# Interface Mutations in a Nanobody Directed at Ribosomal Protein uS8

The target is small ribosomal subunit protein uS8 from Candidatus Vogelbacteria.

Target sequence: MTSTDPISNMIIALKNAGMVNKPSTTLPSSKLRLAIAELLVRQGYLDGITKKGKGVKRFMELSLAYKNGKPRIVDVRRVSKPSRRIYKGVRDILSIRQGHGLAVYSTPAGLLTGSEARKANVGGELLFTLW

Starting nanobody, numbered sequentially along the chain: EVQLLESGGGLVQPGGSLRLSCAASGRTDDILVMGWFRQAPGKGREFVATIYLYNGRTYYGDSVKGRFTISRDNSKNTAYLQMNSLRAEDTAVYYCAASSIIIAGPLPPEKYQYWGQGTQVTVSS

A model of the two together, with the target as the first chain:
Amino acid sequence: MTSTDPISNMIIALKNAGMVNKPSTTLPSSKLRLAIAELLVRQGYLDGITKKGKGVKRFMELSLAYKNGKPRIVDVRRVSKPSRRIYKGVRDILSIRQGHGLAVYSTPAGLLTGSEARKANVGGELLFTLW
Amino acid sequence: EVQLLESGGGLVQPGGSLRLSCAASGRTDDILVMGWFRQAPGKGREFVATIYLYNGRTYYGDSVKGRFTISRDNSKNTAYLQMNSLRAEDTAVYYCAASSIIIAGPLPPEKYQYWGQGTQVTVSS
Repeated sequence: MTSTDPISNMIIALKNAGMVNKPSTTLPSSKLRLAIAELLVRQGYLDGITKKGKGVKRFMELSLAYKNGKPRIVDVRRVSKPSRRIYKGVRDILSIRQGHGLAVYSTPAGLLTGSEARKANVGGELLFTLW
Repeated sequence: EVQLLESGGGLVQPGGSLRLSCAASGRTDDILVMGWFRQAPGKGREFVATIYLYNGRTYYGDSVKGRFTISRDNSKNTAYLQMNSLRAEDTAVYYCAASSIIIAGPLPPEKYQYWGQGTQVTVSS
């Protein structure tokens, strides 16, 4: 029996949608998924988010970003998992980023990229990377 | 199924202040963004301000930056526009708008799903 990992499911769905050149993909709405999606919008990996659905079932349509006909999201890696959490202090954040792609952290200040976490002088749990 | 009701408009002298309110009712948990637009007689609709409700990020039109402040009270499903240092050219009908869309930057008017009826602001001596 394996644990459910909504972060892994979300980032894999985004990678898979980009691989087949879909304009968008739809996921169940949640505070966590919305926070991740918004971060990807402000970083240029998604073009936008539309919340929709009827009754109690709410969904998010995530519009994928493309550059020169290629998806901005090429690959993803789940780093911190429910079974093994990976935490980084602010000093360790500098070693993870080299100017390509991004790393996403859960911090006391919310979900941040590595550069945002350094600017806010906070460390956190390294959730995933993508490029 | 979202209704928006503006209030707080009126007549004010140049240099004065007004606070507009926009109360949302109906299916308000679908709203991710609220904004203000204005339209003077014989002119097109002008962007005033955007606020994204989940994180409070704001954007302002160049003509109002530094004088107007958009804010929110999520417990009342209400957005506010604090207008300071009012000028004659601020005279317009002010419209509140809302949507279930997030993008990078201010949300353009064609992306707003719900619109209020407008409230008149007149700046005159």

All structures and effects described here are computational predictions of the binding interface, not measurements.

## 1. D30Q

Under D30Q, predicted binding to the target is worse. In the starting design, which serves as the template, D30 of CDR1 forms a salt bridge with target R58. Glutamine instead rests against R58 and hydrogen-bonds to the backbone of target G53, while binder D29 takes over the salt bridge. The rearrangement apparently does not repay the loss of the original pairing, and the template stands.

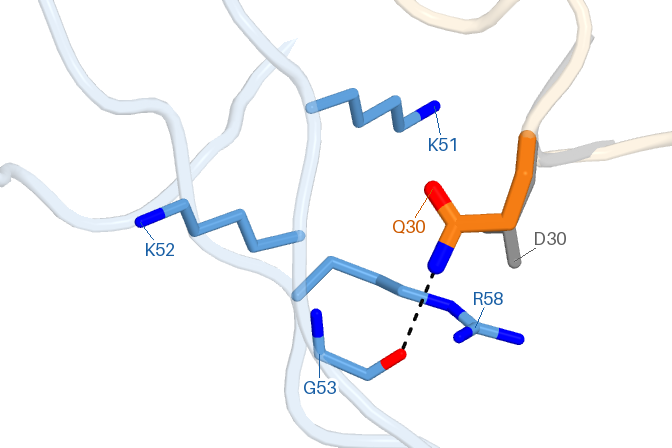
D30Q beside target K51, K52, G53 and R58, with the old side chain gray, the new one orange and target residues blue. Here and below, any dashes link polar atoms that lie close in one sampled model; the text counts only contacts that most of the models share.

## 2. N55D+I103L

The net result of N55D+I103L is poorer predicted binding. In CDR2, N55 only grazes target E38. Aspartate gains a backbone hydrogen bond to E38 and a salt bridge with target R42, but also presses a negative charge against E38. In CDR3, residue 103 remains marginal to the interface. Charge repulsion is a plausible cause, although the mutations are not tested separately.

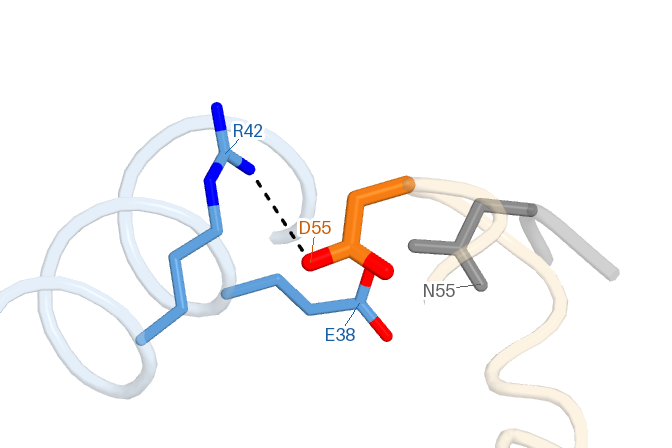
N55D with target E38 and R42.

## 3. I101L

In the I101L variant, the modelled interaction with the target is weakened. I101 of CDR3 lies against target T50, whereas leucine scarcely reaches T50 or the adjacent I49. Binder D30 picks up contact with target K51, without rescuing the result. Since the side chains are isomers, shape is the likely issue: branching close to the backbone may suit this target strand.

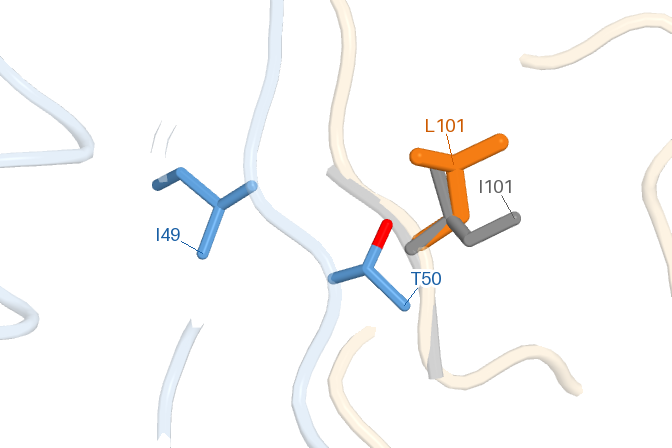
I101L with target I49 and T50.

## 4. S100H+I103W

Under S100H+I103W, binding is predicted to be worse. S100 of CDR3 pairs backbone to backbone with target K51, packs against it, and hydrogen-bonds to its backbone through the hydroxyl. Histidine retains only the backbone pairing. W103 settles on target D47 and G48, binder A104 gains a backbone bond with D47, and binder Y52 meets target E38. The losses at position 100 may outweigh these additions, or the tryptophan may carry its own cost.

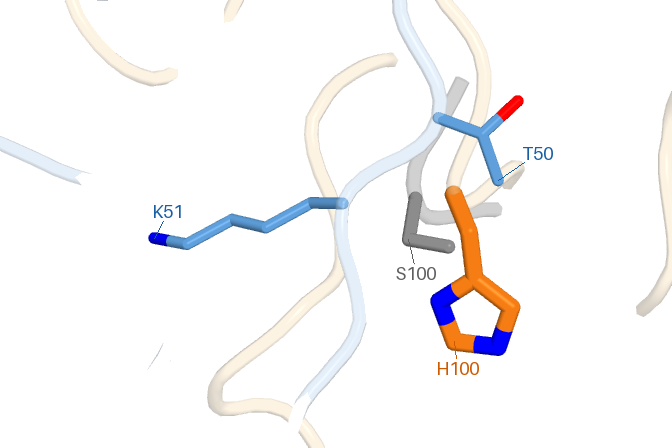
S100H with target T50 and K51.

## 5. S100T+A104S

The outcome for S100T+A104S is much poorer computed binding. Threonine preserves the backbone pairing with target K51 but, despite its hydroxyl, loses serine's side-chain hydrogen bond and packing. Further along CDR3, S104 lies against target V41, which alanine hardly reaches. Placing a hydroxyl against a nonpolar side chain can be costly and may compound the loss at position 100.

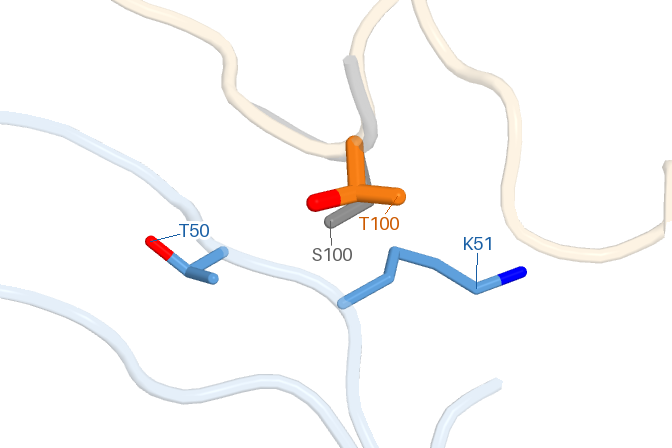
S100T with target T50 and K51.

## 6. I102V

In the I102V variant, the predicted interaction is weakened. At this CDR3 position, both residues form a backbone hydrogen bond with target I49 and pack against it, so the contacts do not explain the difference. Valine, shorter by a carbon, may fill the hydrophobic space less completely.

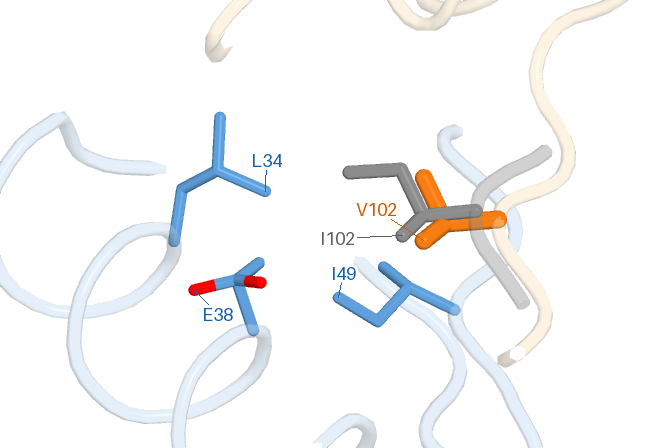
I102V with target L34, E38 and I49.

## 7. I102G

Under I102G, modelled binding is worse. Glycine keeps the backbone bond with target I49 but has no side chain to cover it. Binder L32 now reaches I49, and binder D30 gains packing against target K51 as S100 loses it. Together with I102V, this suggests that position 102 needs hydrophobic bulk as well as backbone pairing.

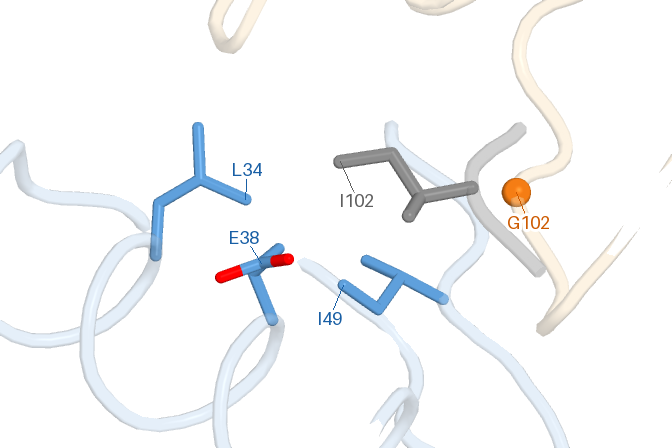
I102G with target L34, E38 and I49.

## 8. Y54E+S100T

On balance, Y54E+S100T leaves predicted binding about the same. Y54 of CDR2 has no stable contact, whereas glutamate lies against target L34. T100 again keeps only the backbone pairing with target K51. Binder D30 and Y52 gain packing with target K51 and E38, respectively, and binder R27 no longer sits near the like charge of target R58. These gains may offset a cost at position 100. The starting design remains the template.

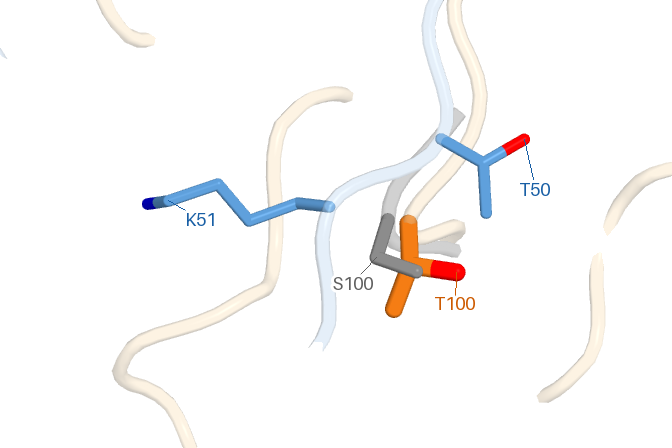
S100T beside target T50 and K51.

## 9. D30N+Y54V

In the D30N+Y54V variant, the predicted interaction is strengthened. N30 exchanges the salt bridge with target R58 for a hydrogen bond, packs against target K51 and K52, and bonds to the backbone of G53. Binder D29 takes up the salt bridge. V54, unlike tyrosine, nestles against L34, A35 and E38 of the target helix, and binder Y52 also reaches E38. Binder S100 loses its side-chain hydrogen bond.

A compact nonpolar residue plausibly suits this helix surface, but the credit cannot be divided between the mutations. Both enter the template.

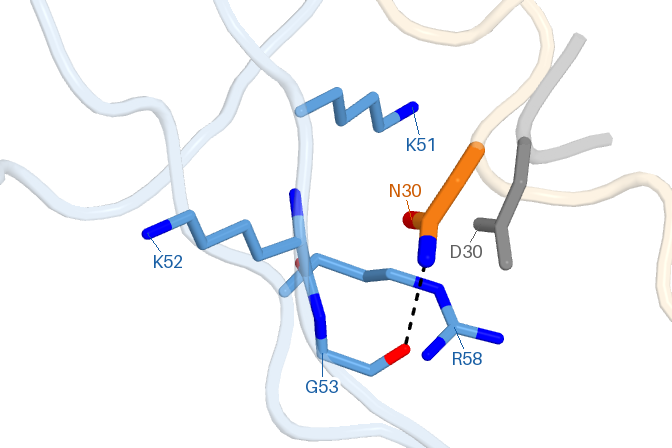
D30N with target K51, K52, G53 and R58.

## 10. S100N

The result of S100N is improved predicted binding. In the current template, S100 holds target K51 only through backbone pairing. Asparagine keeps this and restores a side-chain hydrogen bond to the K51 backbone, perhaps because its amide reaches further than a hydroxyl. As the mutation is made alone, the gain belongs to it, and N100 is carried forward.

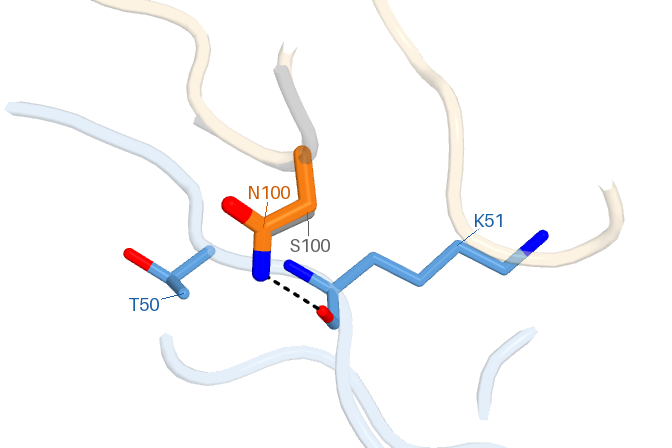
S100N with target T50 and K51.

## 11. N100H+I102V

Under N100H+I102V, computed binding is worse. Histidine maintains the hydrogen bonding to target K51, and valine the contacts with target I49. The differences appear in CDR2: Y52 loses packing with target E38 and V54 with target A35, although R57 is no longer near the like charge of target R42. Since I102V is unfavorable alone in the starting design, it may account for the decline here.

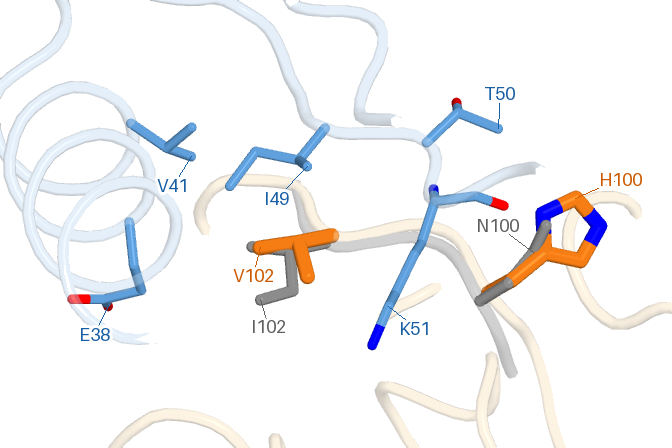
N100H+I102V with target E38, V41, I49, T50 and K51.

## 12. L32W

In the L32W variant, the modelled interaction is greatly weakened. L32 of CDR1 sits between L34 of the target helix and K51 of the target strand. Tryptophan additionally reaches target I49 and T50, and gains elsewhere include a salt bridge from binder D29 to K51. However, binder N30 loses its hold on target K51, K52 and G53. The large ring probably displaces the neighboring part of CDR1.

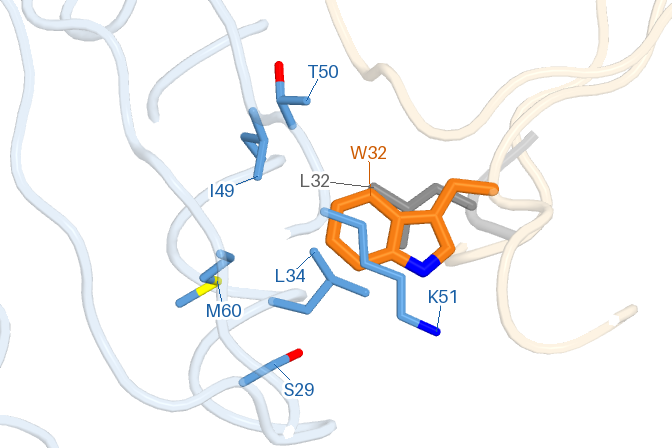
L32W among target S29, L34, I49, T50, K51 and M60.

## 13. L32E+N100Y

The net effect of L32E+N100Y is poorer predicted binding. E32 forms a salt bridge with target K51 but gives up target L34. Y100 leans on target T50 and loses the side-chain bond to the K51 backbone. Binder D29 also loses its backbone bond, and binder Y52 and I101 their packing. The new charge pair seems an inadequate substitute for nonpolar fit and hydrogen bonding.

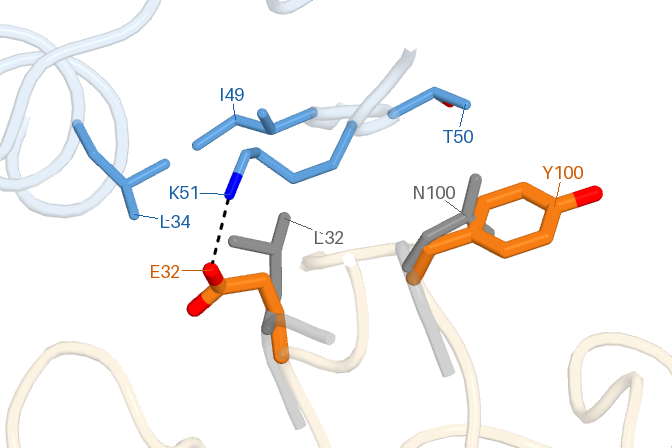
L32E+N100Y with target L34, I49, T50 and K51.

## 14. I101F+I103P

In the I101F+I103P variant, predicted binding is far worse. Phenylalanine extends the packing of position 101 from target T50 to I49, and proline, like I103, only brushes target V41, D47 and G48. These contacts do not explain so large a decline. Proline may strain the CDR3 backbone beside the target strand, or the aromatic ring may fit poorly.

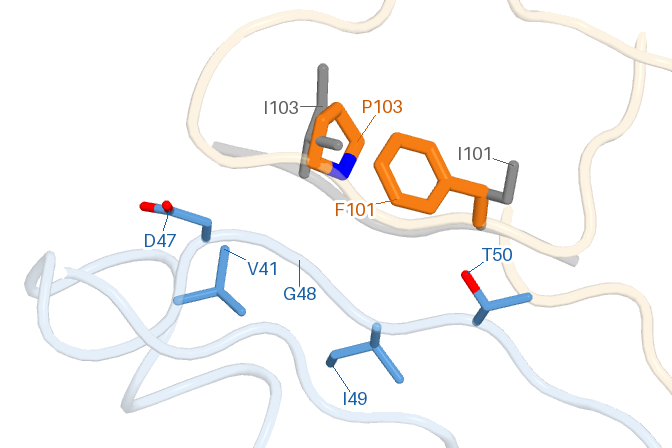
I101F+I103P with target V41, D47, G48, I49 and T50.

## 15. V54G+A104N

In the V54G+A104N variant, the computed interaction is roughly preserved. Glycine surrenders valine's packing on target L34, A35 and E38, and binder L32, Y52 and N55 also lose contacts with that helix. N104, however, lies against target V41 and R42, where alanine contributes little. A gain at one end of the helix may balance a loss at the other. Neither mutation is retained.

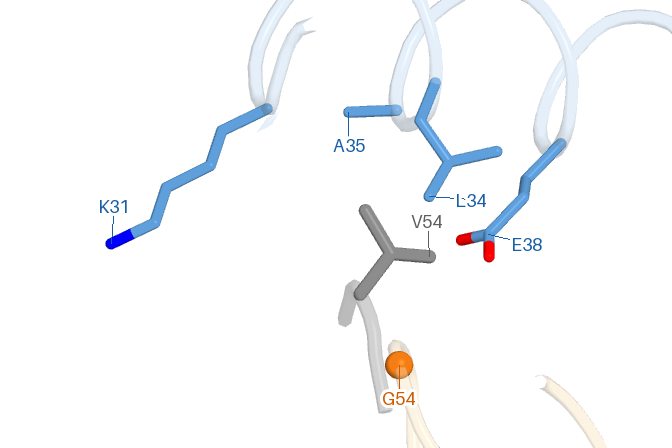
V54G with target K31, L34, A35 and E38.

## 16. R57T

Under R57T, predicted binding is essentially unaffected. R57 of CDR2 forms a salt bridge with target E38 but also lies against the positively charged target R42. Threonine removes both interactions and hydrogen-bonds to E38. Binder Y52 and I101 lose packing, and binder R27 approaches the like charge of target K54. Lost attraction and relieved repulsion may roughly cancel, and the template keeps R57.

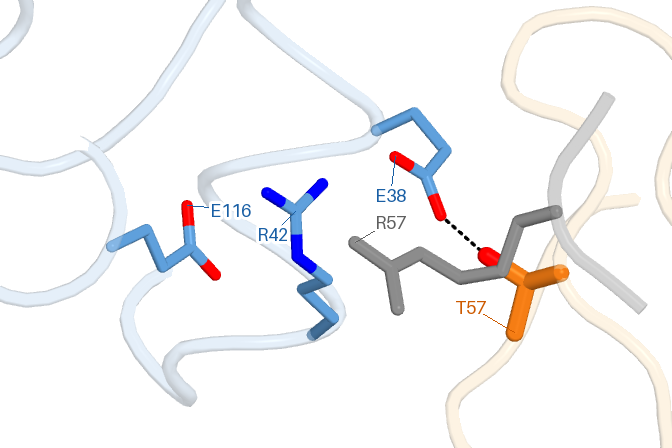
R57T with target E38, R42 and E116.

## 17. Y52R+A104P

The outcome for Y52R+A104P is improved modelled binding. In CDR2, arginine preserves tyrosine's packing against target E38 and adds a salt bridge. P104 rests on target V41 and D47, which alanine only skims. Binder I102 also gains contact with V41, while I101 loses its packing on target T50. Charge complementarity and a closer, stiffer CDR3 may both contribute, though neither is isolated. Both mutations join the template.

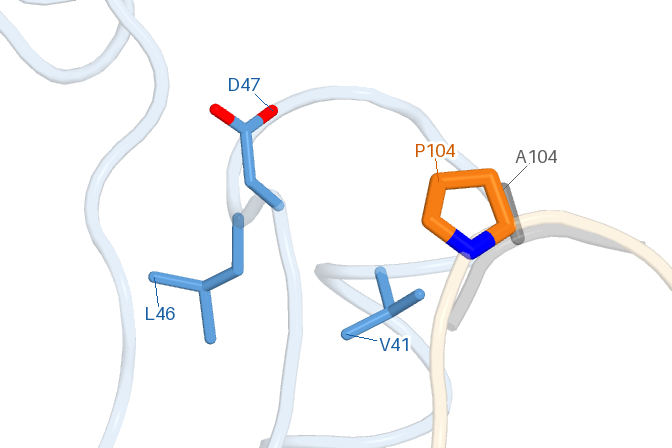
A104P with target V41, L46 and D47.

## 18. N30D+N55P

In the N30D+N55P variant, the predicted interaction is weakened. D30 recovers the salt bridge with target R58 but forfeits asparagine's packing on target K51 and K52 and its bond to the G53 backbone. P55 replaces a hydrogen bond to target E38 with packing. Binder V54 loses its packing on E38, and binder R57 a salt bridge with target E116. Either set of losses could explain the result, and the template is unchanged.

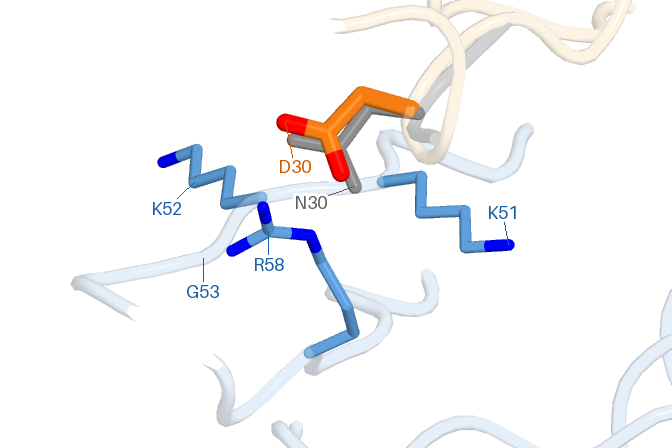
N30D with target K51, K52, G53 and R58.

## The Final Design and the Target's Preferences

The best design carries D30N+Y52R+Y54V+S100N+A104P. It is predicted to bind far better than the starting nanobody, and its interface is modelled with confidence.

Final sequence: EVQLLESGGGLVQPGGSLRLSCAASGRTDNILVMGWFRQAPGKGREFVATIRLVNGRTYYGDSVKGRFTISRDNSKNTAYLQMNSLRAEDTAVYYCAASNIIIPGPLPPEKYQYWGQGTQVTVSS

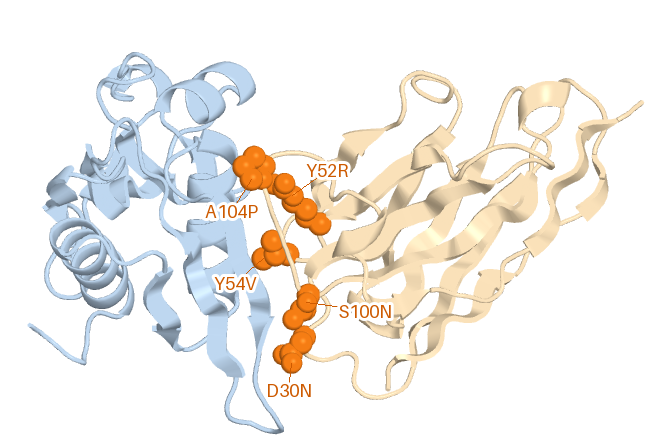
The final complex, with the target pale blue, the binder pale orange and side chains that differ from the start as orange spheres.

Along the target strand from I49 to K51, the predictions favor backbone pairing with CDR3, supported by asparagine at binder position 100 for side-chain hydrogen bonding and isoleucine at 102 for hydrophobic packing. In CDR1, they favor a moderately sized nonpolar L32, a neutral N30 bonded to target G53, and an acidic D29 paired with target R58.

On the target helix, they favor a positive R52 and polar N55 facing target E38, a compact V54 against target L34 and A35, and P104 over target V41, although this evidence comes from paired mutations.

The predictions disfavor tryptophan at binder position 32, glutamine at 30, leucine at 101 and smaller side chains at 102. More tentatively, they argue against acidic residues at 32 or 55, replacing I103, and giving up the side-chain hydrogen bond at 100.